Interviewer: An exposed strand edge, a greasy helix face beside it, and charged residues around the rim: how does one minibinder suit all three? The target is a ubiquitin-binding YukD-like protein from Streptococcus.

Its sequence is: MNPQTITIELAFRNQNFDVMIPTAVTINRLKILLREALVLKEIHLPEQFDLVLKNKPFSLAPSALISEYPIGNGDQFEIVTSVE

The starting binder is: SEVIVEISGKLLKKQFPLKYLFKSERVEELLEELYRRAAEILKEFGVKEFILILPNENEPRVVLAVFEGVPDVEEYVRRIIELFEEIEKKAEQ

Predicted complex (target, then binder):
């Protein structure tokens, strides 16, 4: 059974968050949701940034759903910006 | 500590102090219960597009952003706050 909700680790610079996300969204949509949610933490991402899966060896197609990949609870993502 | 909730263009800010959760010997157990029950509430309300950023010792603020699928925002927020209250009471001992 594919879970509808998973909890992931999300890293950005020196911060690490546990984040619950839906799985029936595309990677592109997830990025939009994350950007808007992080504003509430006073974190303002640029419109373009990378969302990188750190703990598994595959790349994520922007138009594919999270549920199309073997991504589950405890997987680690990192937000990477060009502005350092 | 505070809980900030933004739902589909209607921002509701609620403050709920998490005084005991991260000090409890049961913190891992209570966090697992919190995660599970929060997901159940999301499913009950038919929430399809959301982000829930969970607190930790260094960032005690919870963020819940909901973008689609919440027909009764006030009731949903009430249920989430009630869950946080129940977890905090268990942690207080």
């Amino acid at each position: 059974m594919n879970p509808q909700t998973i909890t992931i680790e999300l890293a950005f610079r020196n911060q690490n968050f546990d984040v619950m996300i839906p799985t029936a969204v595309t990677i592109n949509r997830l990025k939009i949701l994350l950007r808007e949610a992080l504003v509430l933490k006073e974190i303002h991402l640029p419109e373009q940034f990378d969302l990188v899966l750190k703990n598994k060896p595959f790349s994520l197609a922007p138009s594919a759903l999270i549920s199309e990949y073997p991504i589950g609870n405890g997987d680690q993502f990192e937000i990477v910006t060009s502005v350092e | 500590s505070e809980v900030i909730v933004e739902i589909s263009g209607k921002l509701l800010k609620k403050q709920f102090p998490l005084k005991y959760l991260f000090k409890s010997e049961r913190v891992e157990e209570l966090l697992e219960e919190l995660y599970r029950r929060a997901a159940e509430i999301l499913k009950e309300f038919g929430v399809k597009e959301f982000i829930l950023i969970l607190p930790n010792e260094n960032e005690p603020r919870v963020v819940l952003a909901v973008f689609e699928g919440v027909p009764d925002v006030e009731e949903y927020v009430r249920r989430i706050i009630e869950l946080f209250e129940e977890i905090e009471k268990k942690a207080e001992q």

Designer: A strand edge offers backbone hydrogen bonds, while the rest is a matter of side-chain shape and charge. All the structures and binding effects here come from computation, not measurement. Each trial is compared with the baseline, meaning the best design so far.

Interviewer: What does V63S do, in the binder's fourth strand?

Designer: Computed binding goes up, and it becomes the baseline. Valine lies against the target's L40 and K41. Serine still touches L40 and hydrogen bonds to K41, so a small polar group may suit this rim, even though the binder's R61 loses its backbone hydrogen bond to K41.

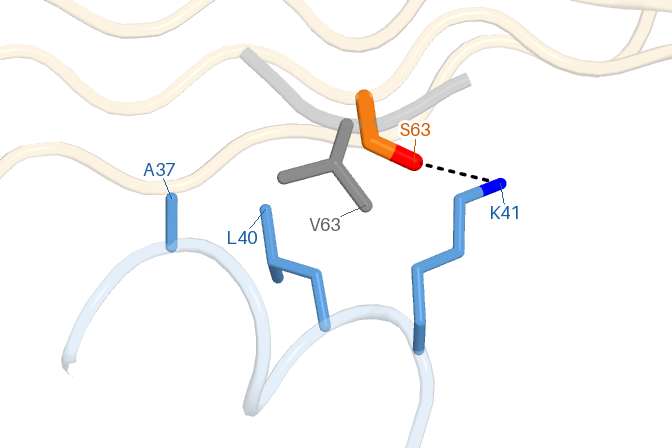
V63S, with the old side chain in gray, the new one in orange, and target residues A37, L40 and K41 in blue. These views use one predicted model apiece and draw its polar contacts as dashes; the text follows the consensus of the predictions, so the two can differ.

Interviewer: And A39M, in the binder's first helix?

Designer: Predicted affinity is about the same, so alanine stays. It touches the target's M20, whereas the longer methionine finds no steady partner. The binder's L54 picks up M20, which may compensate.

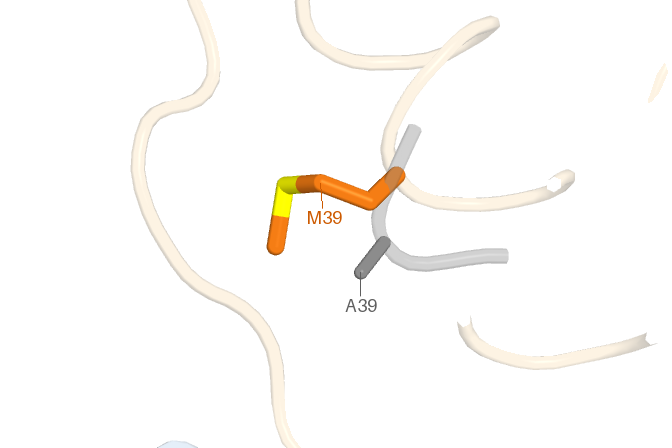
A39M, with the old binder laid onto the new pose and no target residue close enough to draw.

Interviewer: What about Q15V, in the second strand?

Designer: It comes out level in the prediction and is not kept. Glutamine rests against the target's L40 and hydrogen bonds to its backbone. Valine only grazes L40, which suggests that this hydrogen bond is dispensable.

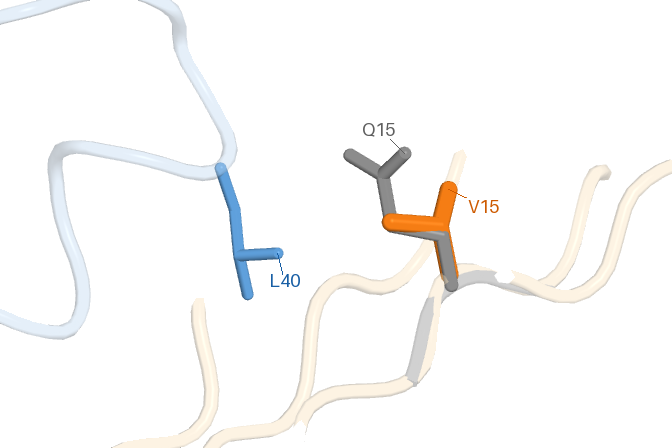
Q15V beside target residue L40.

Interviewer: How does F50R fare, in the third strand?

Designer: Predicted binding is far weaker, so phenylalanine stays. Its ring covers the target's T5, M20, I21 and P22, while arginine offers just a hydrogen bond to T5. A flexible, charged side chain is probably a poor cover for this largely nonpolar patch.

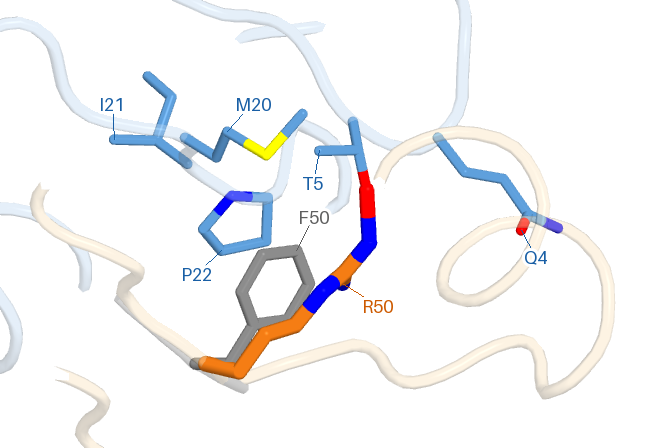
F50R with target residues Q4, T5, M20, I21 and P22.

Interviewer: And next door, I51F?

Designer: Computed binding goes down, and the baseline holds. Isoleucine fits between the target's strand and helix, against I21, L33, L34 and A37. Phenylalanine also reaches L10, V19 and L30, but the binder's E49, E59 and F67 each lose some packing. The deeper ring may disturb the surrounding fit, so extra contacts need not help.

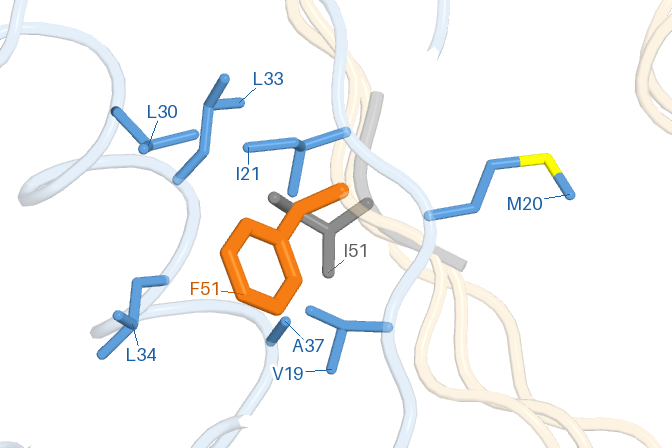
I51F among target residues V19, M20, I21, L30, L33, L34 and A37.

Interviewer: What happens with E59D, in a binder loop?

Designer: The predicted effect is positive, and it joins V63S in the baseline. Both acids touch the target's K41 and form a salt bridge with it. The shorter one may let the binder settle better, since its Y35 now meets the target's T7 and M20, and its I53 meets V19.

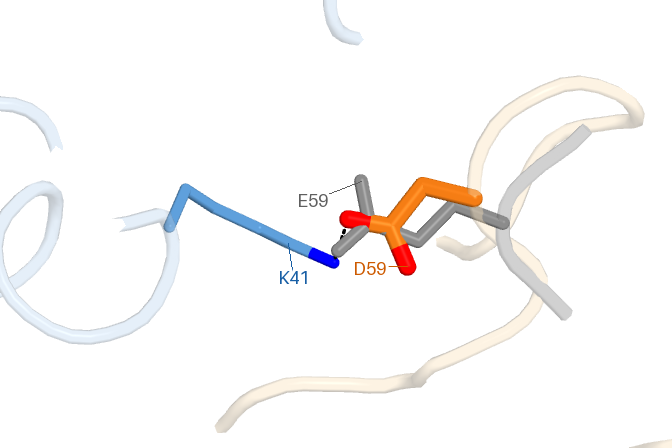
E59D beside target residue K41.

Interviewer: What about L54E, just past the third strand?

Designer: Computed binding hardly moves, so leucine stays. Either residue lies against the target's D18 and makes a backbone-to-backbone hydrogen bond with it. Glutamate brings like charges together, but the backbone pairing survives, which may explain the tolerance.

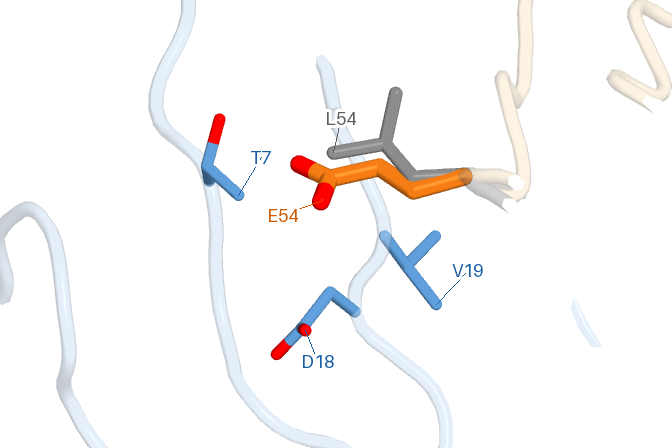
L54E with target residues T7, D18 and V19.

Interviewer: Back in the first helix, what does A39T do?

Designer: The predicted effect is neutral, and alanine remains. Threonine only brushes the target's M20, which alanine contacts steadily. Together with the methionine result, this suggests that the contact contributes little.

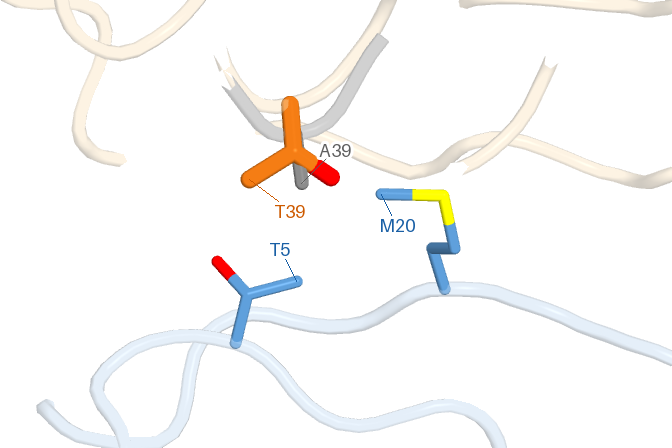
A39T with target residues T5 and M20.

Interviewer: And I51Y, in the third strand?

Designer: It comes out far behind in the prediction and is dropped. There is no reliable pose, so contacts cannot explain the result. Isoleucine occupies a nonpolar groove on the target, and tyrosine plausibly adds the cost of burying a hydroxyl to the bulk of a ring.

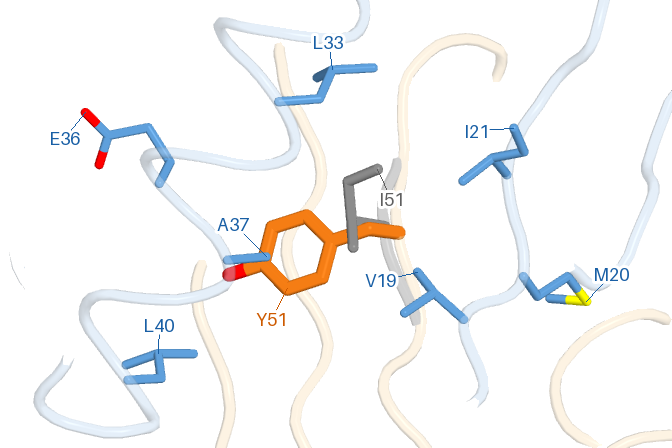
I51Y with target residues V19, M20, I21, L33, E36, A37 and L40.

Interviewer: How about Q15W, in the second strand?

Designer: Predicted affinity is lower, so glutamine stays. Tryptophan loses the hydrogen bond to the target's L40 backbone and makes no lasting contact. Valine loses that bond harmlessly, so bulk is a likelier cause, perhaps through the accompanying loss of a salt bridge between binder R61 and target E42.

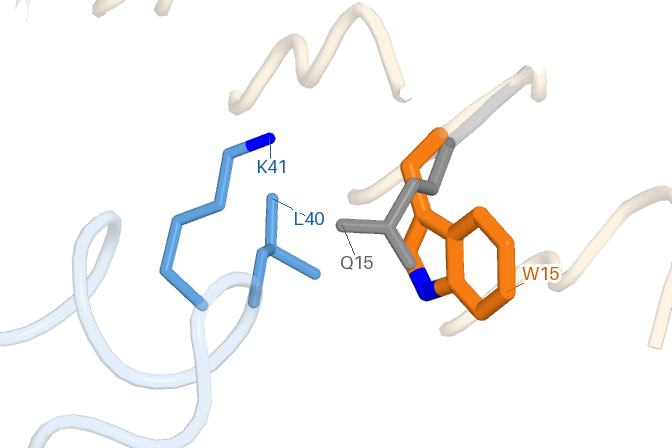
Q15W with target residues L40 and K41.

Interviewer: What does S1Q do, at the binder's amino terminus?

Designer: Predicted binding is essentially unchanged, and the baseline stands. Neither serine nor the longer glutamine holds a contact with the target.

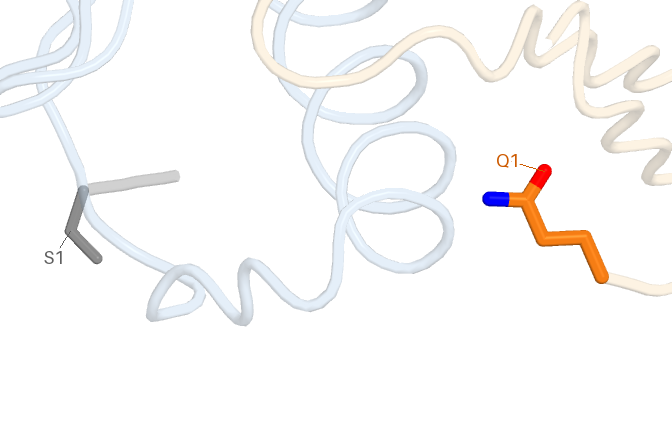
S1Q, with the old binder laid onto the new pose and no target residue near enough to show.

Interviewer: And S1N?

Designer: It also ties in the prediction and is set aside. The shorter amide finds no steady partner either, so this terminus appears to lie outside the working interface.

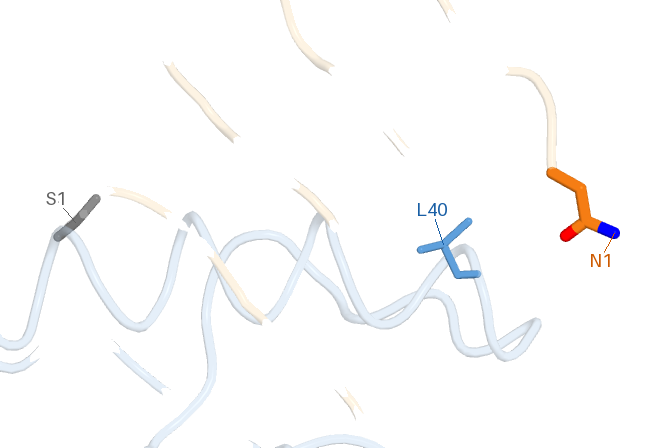
S1N and target residue L40, with the old binder laid onto the new pose.

Interviewer: What about L54V, in the loop after the third strand?

Designer: Computed binding stays about the same, and leucine is retained. Valine keeps both the packing and the backbone hydrogen bond with the target's D18. With leucine, glutamate and valine all comparable, this position seems to work mainly through its backbone.

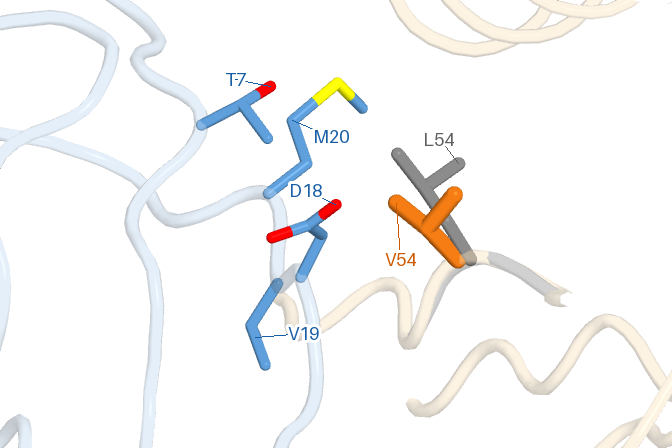
L54V with target residues T7, D18, V19 and M20.

Interviewer: Further along that loop, how does D59Y fare?

Designer: Predicted affinity is much lower, so aspartate stays. Tyrosine still lies against the target's K41 but cannot form the salt bridge, and the binder's R61 loses its own bridge to target E42. Negative charge seems to matter here more than contact alone.

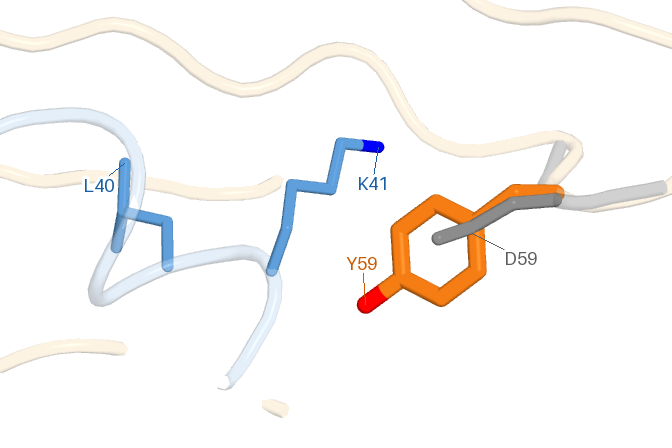
D59Y with target residues L40 and K41.

Interviewer: And Y35K, in the first helix?

Designer: It comes out ahead in the prediction and enters the baseline. Tyrosine touches the target's T7 and M20, while lysine keeps only T7. Elsewhere, the binder's L11 and K13 gain contact with target E36. A small shift in seating may be responsible, since the local contacts do not explain the gain.

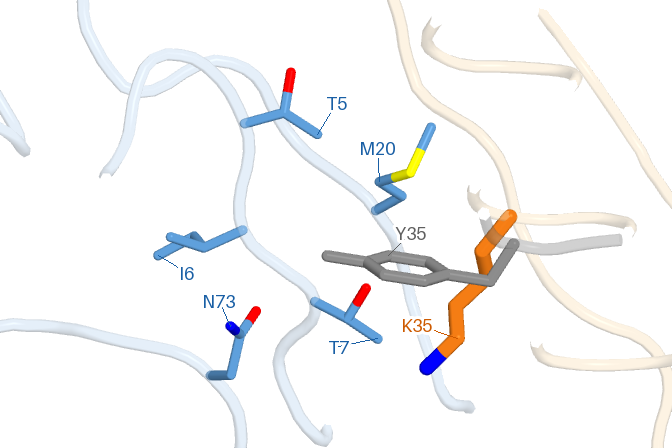
Y35K with target residues T5, I6, T7, M20 and N73.

Interviewer: What does E68D do, in the loop after the fourth strand?

Designer: There is no clear change in computed binding, so glutamate remains. It forms a salt bridge with the target's R29, which the shorter aspartate gives up. That may cost little because the binder's E49 also pairs with R29.

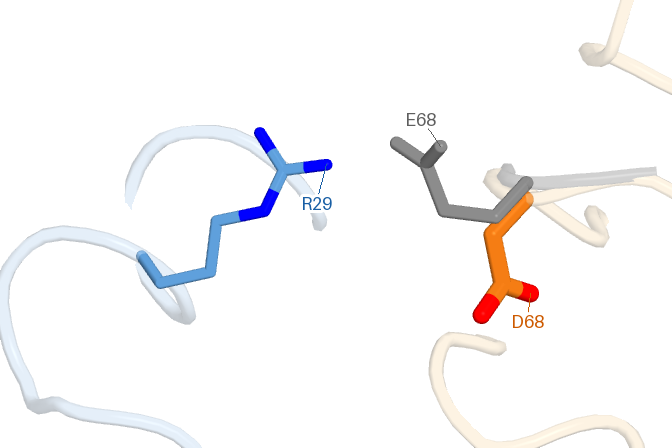
E68D with target residue R29.

Interviewer: How about E49P, just before the third strand?

Designer: The predicted effect is strongly negative, and the baseline holds. Glutamate lies along the target's R29 and forms a salt bridge with it, whereas proline merely skims target L33. The binder's E68 loses its bridge to R29 too. Leaving that arginine unpaired probably hurts, though proline may also distort the backbone leading into the strand.

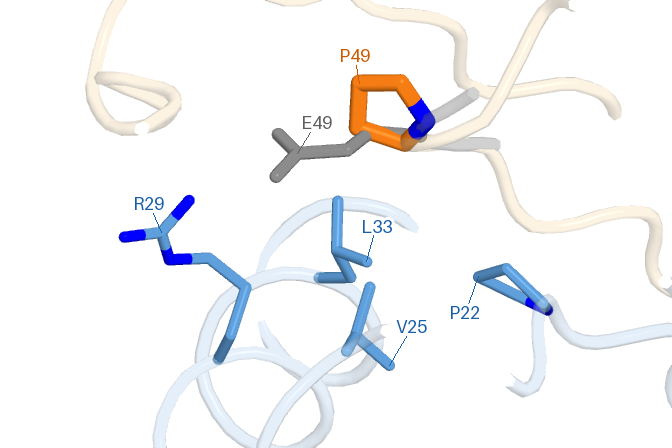
E49P with target residues P22, V25, R29 and L33.

Interviewer: And K43R, in the first helix?

Designer: Predicted affinity is much the same, so lysine stays. It has no steady target contact, and arginine keeps the charge while scarcely reaching the target's Q4.

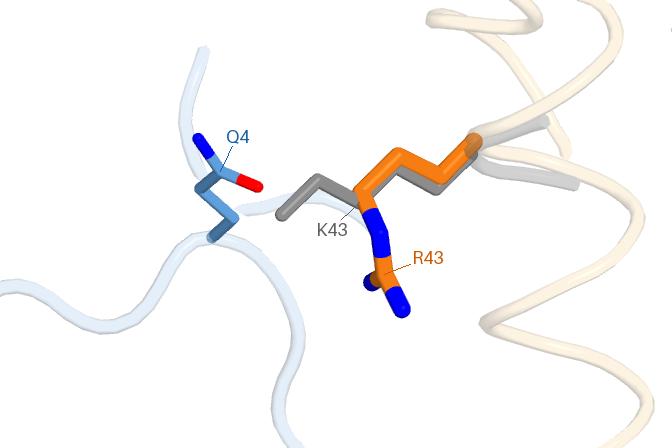
K43R with target residue Q4.

Interviewer: What does I51F do on the present baseline?

Designer: Predicted binding is again weaker, and isoleucine is kept. The ring adds the target's L10, V19 and L30 but gives up A37, and binder F67 once more loses target E36. The same outcome on a different background suggests a mismatch of shape in the groove.

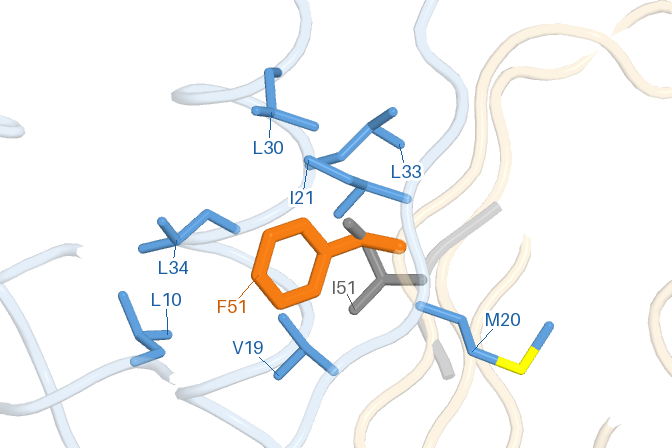
I51F among target residues L10, V19, M20, I21, L30, L33 and L34.

Interviewer: Which design ranks best overall?

Designer: The one carrying Y35K/E59D/V63S, whose predicted binding is far stronger than that of the start. Its interface is modelled with confidence.

Its sequence is: SEVIVEISGKLLKKQFPLKYLFKSERVEELLEELKRRAAEILKEFGVKEFILILPNENDPRVSLAVFEGVPDVEEYVRRIIELFEEIEKKAEQ

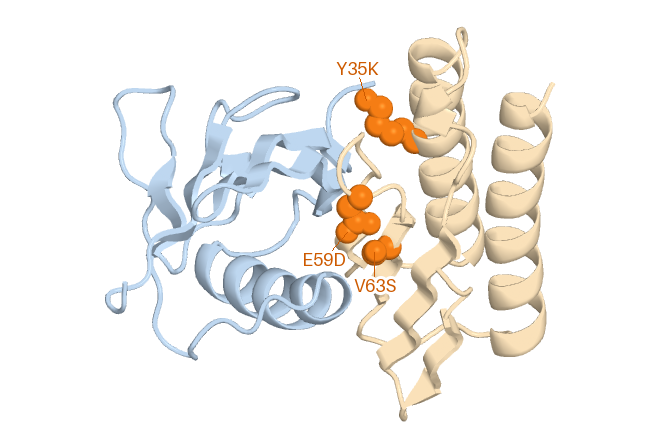
The whole final complex, with the target pale blue, the binder pale orange, and the Y35K/E59D/V63S side chains as orange spheres.

Interviewer: So what does this target want from a binder?

Designer: The predictions favor a paired strand with well-fitted nonpolar side chains. The binder's L52 and L54 hydrogen bond, backbone to backbone, with the target's M20 and D18. Binder F50 covers the patch around target I21 and P22, and binder I51 fills the groove beside target L33 and L34. Binder I53 extends this surface toward target F17 and V19, though no substitution tests it.

Around that core, they favor acids facing the target's basic residues: glutamate at binder position 49 for R29, and aspartate at 59 for K41. They also prefer serine to valine at binder position 63 and, for less clear reasons, lysine to tyrosine at 35. Binder positions 1, 39, 43, 54 and 68 tolerate the substitutions tried.

What the predictions disfavor in the binder is arginine in place of the ring at 50, an aromatic ring at 51, tryptophan at 15, and trading the acids at 49 and 59 for proline and tyrosine, respectively.